# Antibody swaps against a TetR family regulator domain

The target was the TetR family transcriptional regulator C-terminal domain-containing protein from Microbacterium lacticum.

Target sequence: MRSKRVVQLYSTLLAASLEAGNDVGRQYFFSDRFARLRARITADFELEQQAGRMRADVPAAHIAALLIAASDGLQIQWLLEPSVGLETTLRTFATLLAPPS

Starting antibody Fv, with the heavy and light chains each numbered sequentially: VH: EVKLLESGGGLVKPGGSLKLSCTASGIKLRRYYLSWVRQIPEKRLEWVASITNKGKTHYPDSVAGRFTISRDNVRNILYLQMSSLRSEDTALYYCARGNALEYWGQGTLVTVSS VL: DIVMTQAAFSNPVTLGTSASISCRSTKSLQTEYGINLLYWYLQKPGQSPQLLIYQGSKLASGVPNRFSSSGSGTDFTLRISRVEAEDVGVYYCAQNNFKTPTFGGGTKLEIK

Modelled complex:
């Protein structure tokens, strides 16, 4: 789990990259980072779907994008309210990815 | 790298029993969805058993009650126990790994004949 | 049960040209999330089946990109651009949802 300072820095840099009148280079850095992270997680999830450990009726790319969104969003909630169960909530999300019965 | 090898096929009379084995090298089977698929000499492929990574089994009506899929995770072997065999069970039997059946063995021939 | 239907053979093709193989299911294979649970396998002479396409259109590892699959719902087509001699064999479509996978009867690809 990242430290609170690392989470605050990441969130601040991301928000700055989205501001109006922005530096194109800063926007590219974050968009490229998300694209690479999505691609890596998608590839791992496709292997899990092939193995039968993860549900295969949903696009792996959607699951990857949702995981990234949930992680980033939960970190923001945790920064504002540290009692938010970041790890436990992500574990709950993981249980929703099990193959249908 | 990954190899699946079936054995235990042969000639058996109707009503008889056979136990097929599938050994694996290059991978551990315990965390995978595994299947048996048979091929009738007329080209048709037919799924006959599956077992999930959590041990749940499924069978088509054509073999339900007669075939049992199981595995030994310590020895890394998948099994198919076949009983009450009929002539229509004559086929080449493959083991296959994964939800997409991405790895197949070479097959073992089962012939059910009087 | 979902029945998968294929013609027993394709029209013979000349090496280097394109081939198409059709597959039809009796029930839509598209999930509510937009994925088609449609798979393609190739069985070369004397060999066991090998996976070509999974989840409707995704190439299996090691499969060249001259193979592609299109279609949605109940009608699917495998396309092979620039057919090579090693592409000879029987092509099976299948549906697979962890419970009751079913296969088509296979389509033999013939080279002139």
């Amino acid at each position: 789990m990242r430290s609170k300072r690392v989470v605050q820095l990441y969130s601040t840099l991301l928000a700055a990259s989205l501001e109006a009148g922005n530096d194109v280079g800063r926007q590219y850095f974050f968009s490229d980072r998300f694209a690479r992270l999505r691609a890596r997680i998608t590839a791992d999830f496709e292997l899990e779907q092939q193995a039968g450990r993860m549900r295969a009726d949903v696009p792996a790319a959607h699951i990857a994008a949702l995981l990234i969104a949930a992680s980033d969003g939960l970190q923001i909630q945790w920064l504002l309210e540290p009692s938010v169960g970041l790890e436990t909530t992500l574990r709950t999300f993981a249980t929703l990815l099990a193959p249908p019965s | 790298e990954v190899k699946l090898l079936e054995s235990g096929g042969g000639l058996v009379k109707p009503g008889g029993s056979l136990k097929l084995s599938c050994t694996a090298s290059g991978i551990k089977l315990r965390r995978y969805y595994l299947s048996w698929v048979r091929q009738i000499p007329e080209k048709r492929l037919e799924w006959v058993a599956s077992i999930t990574n959590k041990g749940k089994t499924h069978y088509p009506d054509s073999v339900a009650g007669r075939f049992t899929i199981s595995r030994d995770n310590v020895r890394n072997i998948l099994y198919l126990q076949m009983s009450s065999l009929r002539s229509e069970d004559t086929a080449l039997y493959y083991c296959a790994r994964g939800n997409a059946l991405e790895y197949w063995g070479q097959g073992t021939l089962v012939t059910v004949s009087s | 049960d979902i029945v998968m239907t294929q013609a027993a053979f394709s029209n013979p093709v000349t090496l280097g040209t394109s081939a198409s193989i059709s597959c039809r299911s009796t029930k839509s294979l598209q999930t509510e999330y937009g994925i088609n649970l449609l798979y393609w396998y190739l069985q070369k002479p004397g060999q066991s089946p090998q996976l070509l396409i999974y989840q409707g259109s995704k190439l299996a590892s090691g499969v060249p990109n001259r193979f592609s699959s299109s279609g949605s719902g109940t009608d699917f087509t495998l396309r092979i651009s620039r057919v090579e001699a090693e592409d000879v064999g029987v092509y099976y479509c299948a549906q697979n949802n962890f419970k009751t996978p079913t296969f088509g009867g296979g389509t033999k690809l013939e080279i002139k």

All structures and binding outcomes here are computed predictions, with no experimental measurement behind them.

## Heavy G98Y

Swapping heavy G98 for tyrosine gave a poorer predicted binder than the starting antibody. The glycine, in CDR-H3, had only grazed target Q50 and A51, and the model could not place the tyrosine variant on the target with confidence. Its neighbor, heavy N99, made a backbone-to-backbone hydrogen bond with target Q50, so a large ring may have crowded a spot where the main chains needed to approach closely. The starting antibody remained the current lead.

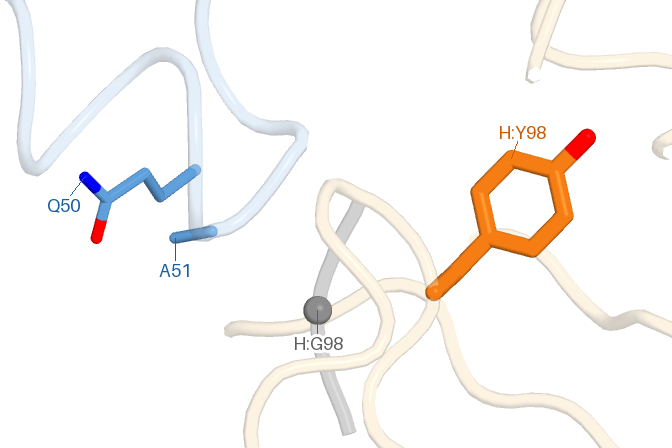
Heavy G98Y is laid onto the earlier design's pose beside target Q50 and A51, with the old side chain gray, the new one orange and the target's residues blue. Dashes in these pictures mark polar contacts in a single prediction; only those that persist from model to model count as bonds in the text.

## Heavy A100Y

The design with heavy A100Y was more likely to bind, by the model. Alanine at this CDR-H3 position had hardly reached target Q50, whereas tyrosine lay against target Q49, Q50 and A56, spanning a helix and the loop after it.

The surrounding hydrogen bonds shifted too. Heavy E102 gained one to target Q50, while light Y54 lost its bond to that residue and light Q55 lost its bond to target Q49. The broad ring probably covered enough unused surface to make this exchange worthwhile. Heavy Y100 was kept, and this design became the current lead.

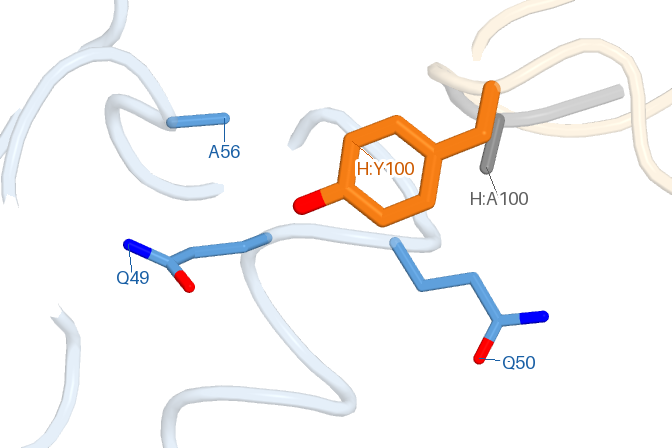
Heavy A100Y is shown with target Q49, Q50 and A56.

## Heavy K54E

Predicted affinity was essentially unchanged by heavy K54E. Neither the lysine nor the glutamate at this CDR-H2 position made steady contact with the target. Even a full charge reversal can count for little when the side chain has no partner across the interface, and the current lead kept its lysine.

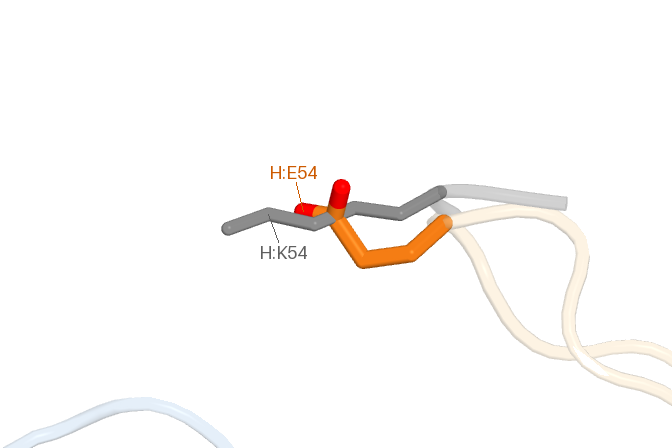
Heavy K54E is shown with no target residue close enough to be drawn.

## Heavy Y32R

Heavy Y32R was expected to reduce affinity. In CDR-H1, the tyrosine had rested against target A51. Arginine gave up that contact and brought a positive charge close to target R53, while neighboring heavy R31 drew away from the same target side chain and no longer packed against it. Lost nonpolar contact and charge repulsion could both have contributed, and this design did not separate them. The swap was dropped.

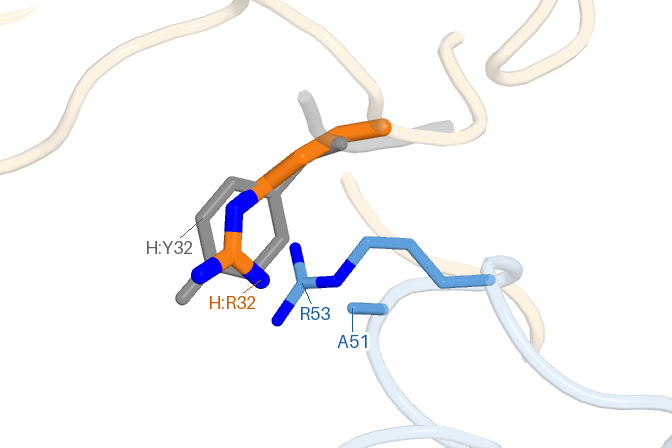
Heavy Y32R is shown with target A51 and R53.

## Light Y33R

With light Y33R, the antibody became a much poorer predicted binder. This CDR-L1 tyrosine had covered D57 and V58 in a target loop, and the arginine variant had no reliably modelled binding position. An arginine near an aspartate might suggest a salt bridge, but the result implied that the flat aromatic surface was worth more here than a complementary charge. The current lead stayed as it was.

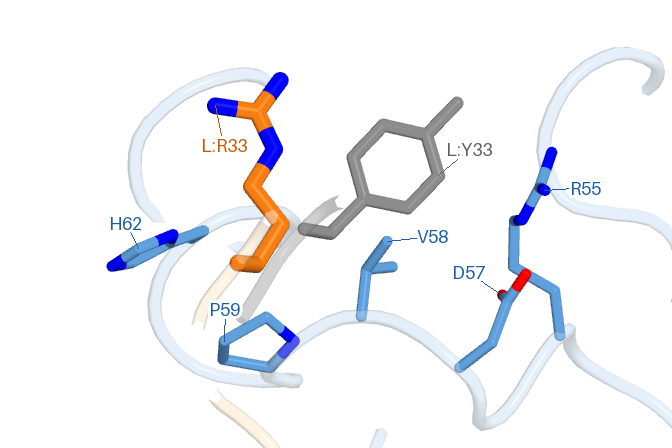
Light Y33R is shown with target R55, D57, V58, P59 and H62.

## Heavy Y103W

The heavy Y103W design was about as likely to bind as the current lead, by the model. Tyrosine at this CDR-H3 position had no lasting contact with the target, and tryptophan established none. The larger ring apparently had nothing within easy reach to cover, so the swap was not carried forward.

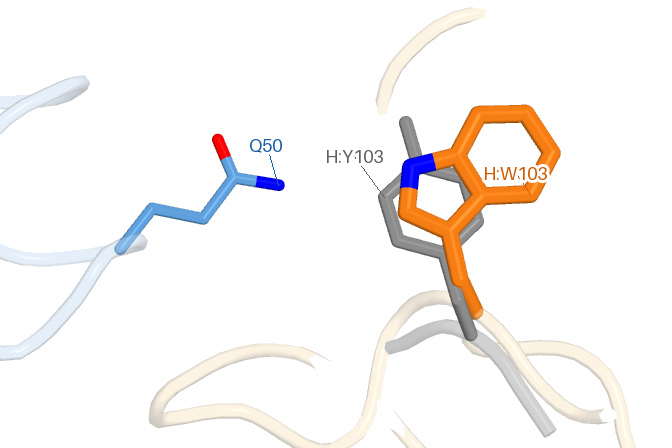
Heavy Y103W is shown with target Q50.

## Heavy E102R

Heavy E102R left predicted binding about where it was. The CDR-H3 glutamate had both leaned on target Q50 and formed a hydrogen bond with it, whereas arginine only brushed it. Giving up these interactions had little apparent cost. One possible reason is that an exposed hydrogen bond competes with water and can be worth little overall. The current lead retained heavy E102.

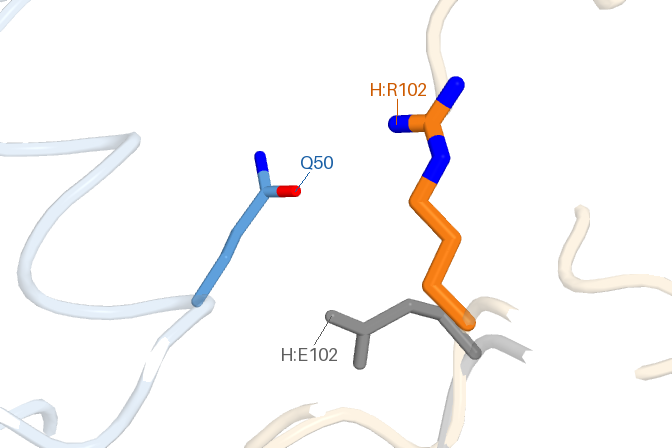
Heavy E102R is shown with target Q50.

## Light L37R

No clear change in affinity was expected from light L37R. The CDR-L1 leucine had made only glancing contact with target A56 and D57. Arginine had no steady target contact and formed no salt bridge with the nearby aspartate. Heavy Y100 also lost its contact with target A56, without an evident penalty. Placing an opposite charge in the neighborhood had brought no benefit, and the leucine stayed.

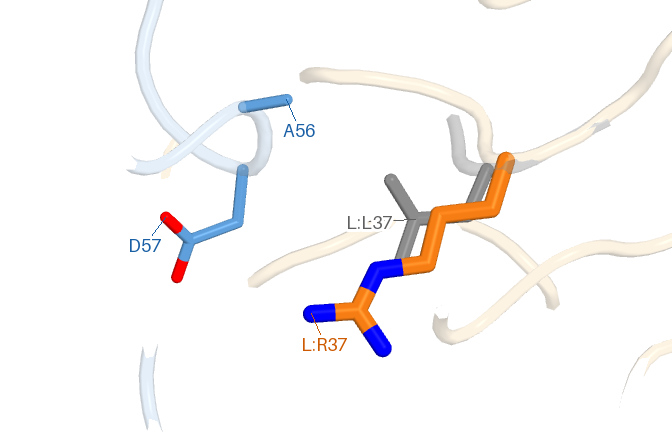
Light L37R is shown with target A56 and D57.

## Light I35D

Light I35D made the design far less likely to bind, by the model. Isoleucine in CDR-L1 had nestled against target D57, V58 and P59, but aspartate kept only a faint contact with P59.

The changes spread beyond the swapped residue. Light T31 lost its hydrogen bond to the backbone of target D57, heavy E102 lost its bond to target Q50, and heavy Y100 left target A56. Light Y33 picked up contacts with target P59 and H62, which did not make up the difference. A carboxylate was probably a bad match for a largely nonpolar patch that already had an acidic residue beside it. The swap was discarded.

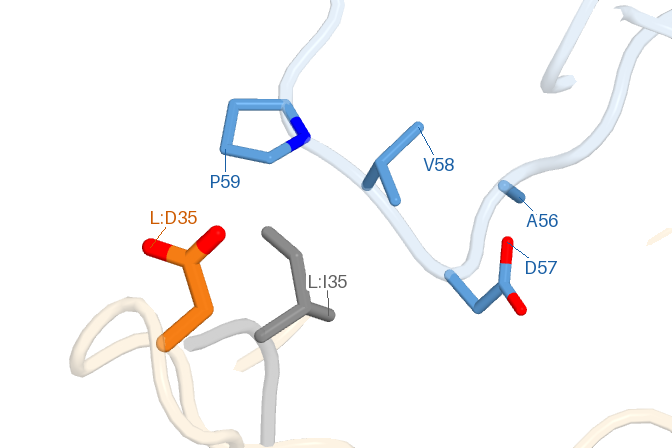
Light I35D is shown with target A56, D57, V58 and P59.

## Light I35L

Leucine in place of light I35 gave a comparable predicted binder. It still lay against target D57 and V58, although it no longer engaged P59. Leucine has the same size and nonpolar character as isoleucine but branches farther from the backbone. Preserving that character seemed enough to avoid the penalty seen with aspartate. With no gain, the current lead was unchanged.

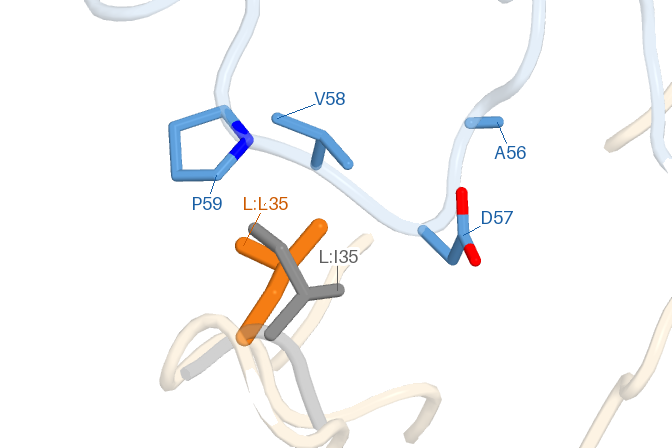
Light I35L is shown with target A56, D57, V58 and P59.

## Heavy Y32V

A large reduction in affinity was expected from heavy Y32V. The tyrosine's contact with target A51 gave way to a complex that the model could not settle with confidence. Valine is uncharged, so repulsion from target R53 could not explain this result as it might have for arginine. The shared feature was loss of the ring, which may have supplied reach or supported the shape of CDR-H1. The tyrosine was retained.

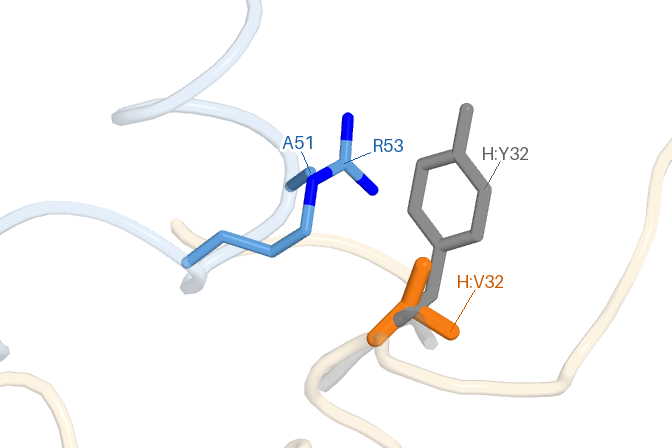
Heavy Y32V is laid onto the earlier design's pose beside target A51 and R53.

## Light I35V

Light I35V yielded a better predicted binder. Valine touched the same target residues as isoleucine, D57, V58 and P59, so the contacts alone did not explain the gain. It keeps isoleucine's branching next to the backbone while being one carbon shorter, and it may have fitted the loop more comfortably. Together with the leucine and aspartate results, this suggested a preference for a compact nonpolar side chain. The design, carrying heavy Y100 and light V35, became the current lead.

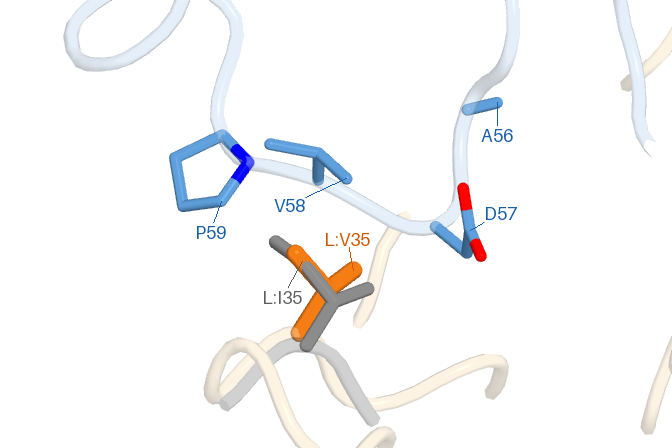
Light I35V is shown with target A56, D57, V58 and P59.

## Heavy Y32G

By the model, the heavy Y32G design was much less likely to bind than the current lead. Glycine removed the side chain that had met target A51, and no dependable binding arrangement emerged. It may also have made CDR-H1 more flexible. Arginine, valine and glycine had now all fallen short of tyrosine, which pointed to a need for the ring itself. Heavy Y32 stayed.

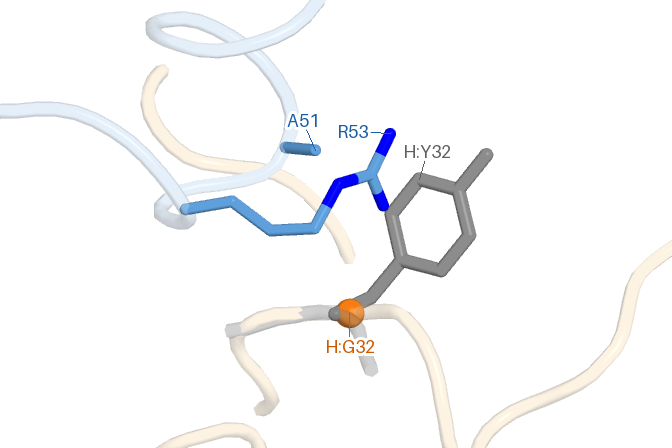
Heavy Y32G is laid onto the earlier design's pose beside target A51 and R53.

## Heavy Y100M

Replacing heavy Y100 with methionine was expected to reduce affinity. Methionine still met target Q49 and Q50, as tyrosine did in the current lead. The losses appeared nearby: heavy N99 no longer pressed against target Q50, and heavy E102 lost its hydrogen bond to it.

That bond had seemed dispensable in the heavy E102R design, so it was unlikely to be the whole explanation. A rigid ring may have organized CDR-H3 against the helix better than either flexible methionine or small alanine. The current lead kept heavy Y100.

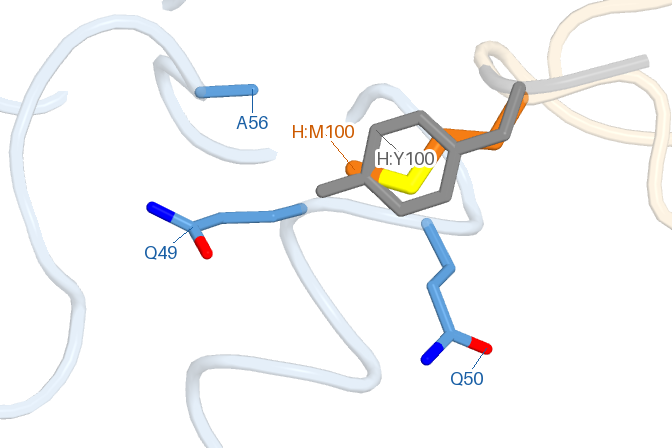
Heavy Y100M is shown with target Q49, Q50 and A56.

## Light Y33R on the light V35 background

Made in the current lead, light Y33R again produced a far poorer predicted binder. The tyrosine had still been lying across target D57 and V58, and the arginine variant could not be positioned with confidence. The nearby valine had not made the ring expendable. Seeing the same result on both backgrounds strengthened the case for keeping light Y33.

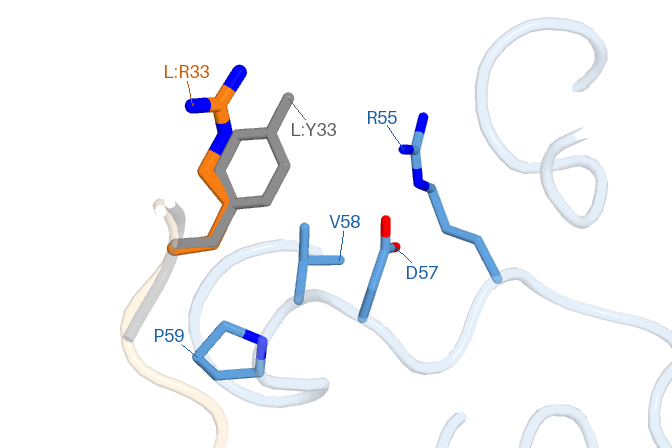
Light Y33R is shown with target R55, D57, V58 and P59.

## Light F98Y

Light F98Y was expected to enhance affinity. Phenylalanine in CDR-L3 had sat against target A56. Tyrosine formed a hydrogen bond to the backbone of that residue and made contact with target D57 and P100, while light L37 also settled against target D57. The swap added only a hydroxyl group, which probably let the ring anchor to an available backbone partner while still offering an aromatic surface. This design became the current lead.

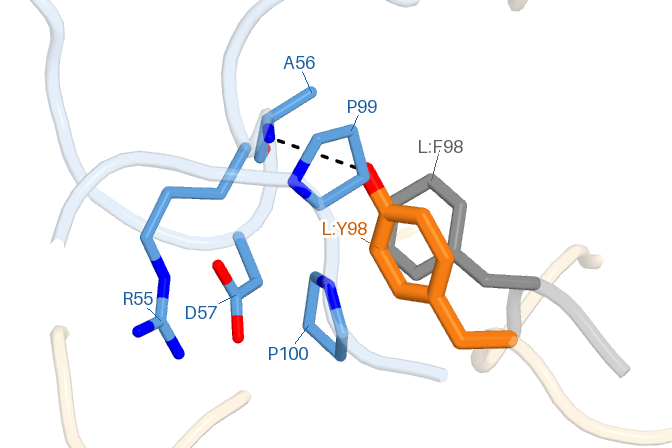
Light F98Y is shown with target R55, A56, D57, P99 and P100.

## The resulting antibody

The best design overall combined heavy A100Y + light I35V + light F98Y. It was a far better predicted binder than the starting antibody, although its modelled interface was only moderately confident.

Final sequences: VH: EVKLLESGGGLVKPGGSLKLSCTASGIKLRRYYLSWVRQIPEKRLEWVASITNKGKTHYPDSVAGRFTISRDNVRNILYLQMSSLRSEDTALYYCARGNYLEYWGQGTLVTVSS VL: DIVMTQAAFSNPVTLGTSASISCRSTKSLQTEYGVNLLYWYLQKPGQSPQLLIYQGSKLASGVPNRFSSSGSGTDFTLRISRVEAEDVGVYYCAQNNYKTPTFGGGTKLEIK

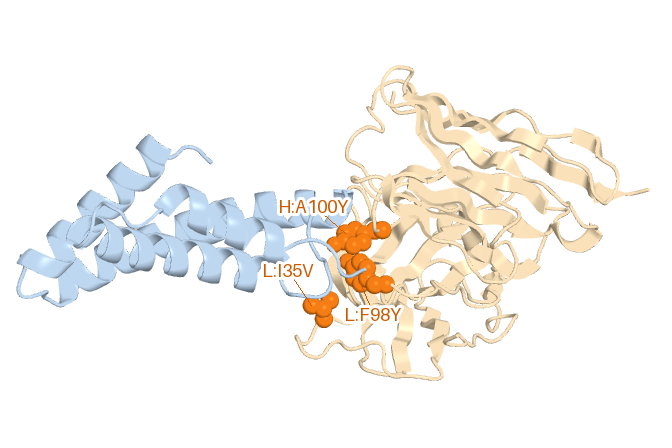
The whole final complex is shown with the target pale blue, the antibody pale orange and the side chains that differ from the start as orange spheres.

## What this target wants from a binder

Along the target's helix at Q49 to A51, the predictions favored aromatic side chains around a closely approaching backbone. Tyrosine was preferred at heavy 100, against target Q49 and Q50, and at heavy 32, against target A51. Glycine was preferred over tyrosine at heavy 98, near the main-chain hydrogen bonds from heavy N99 and heavy Y33 to target Q50 and A51. A salt bridge between light K58 and target E46 was present in both the starting and final models, though no swap tested its value.

On the target loop from A56 to P59, the predictions favored tyrosine at light 33, a small nonpolar valine at light 35, and a tyrosine at light 98 able to hydrogen-bond to the backbone of target A56. Light T31 and light Q55 supplied further hydrogen bonds to this loop's backbone.

The predictions argued against removing the rings at heavy 32, heavy 100 or light 33, and against an acidic residue at light 35. Arginines near target D57 brought no gain, nor did the swaps at heavy 54, 102 and 103. Overall, the model favored well-fitted rings, compact nonpolar contacts and backbone hydrogen bonds over added charge.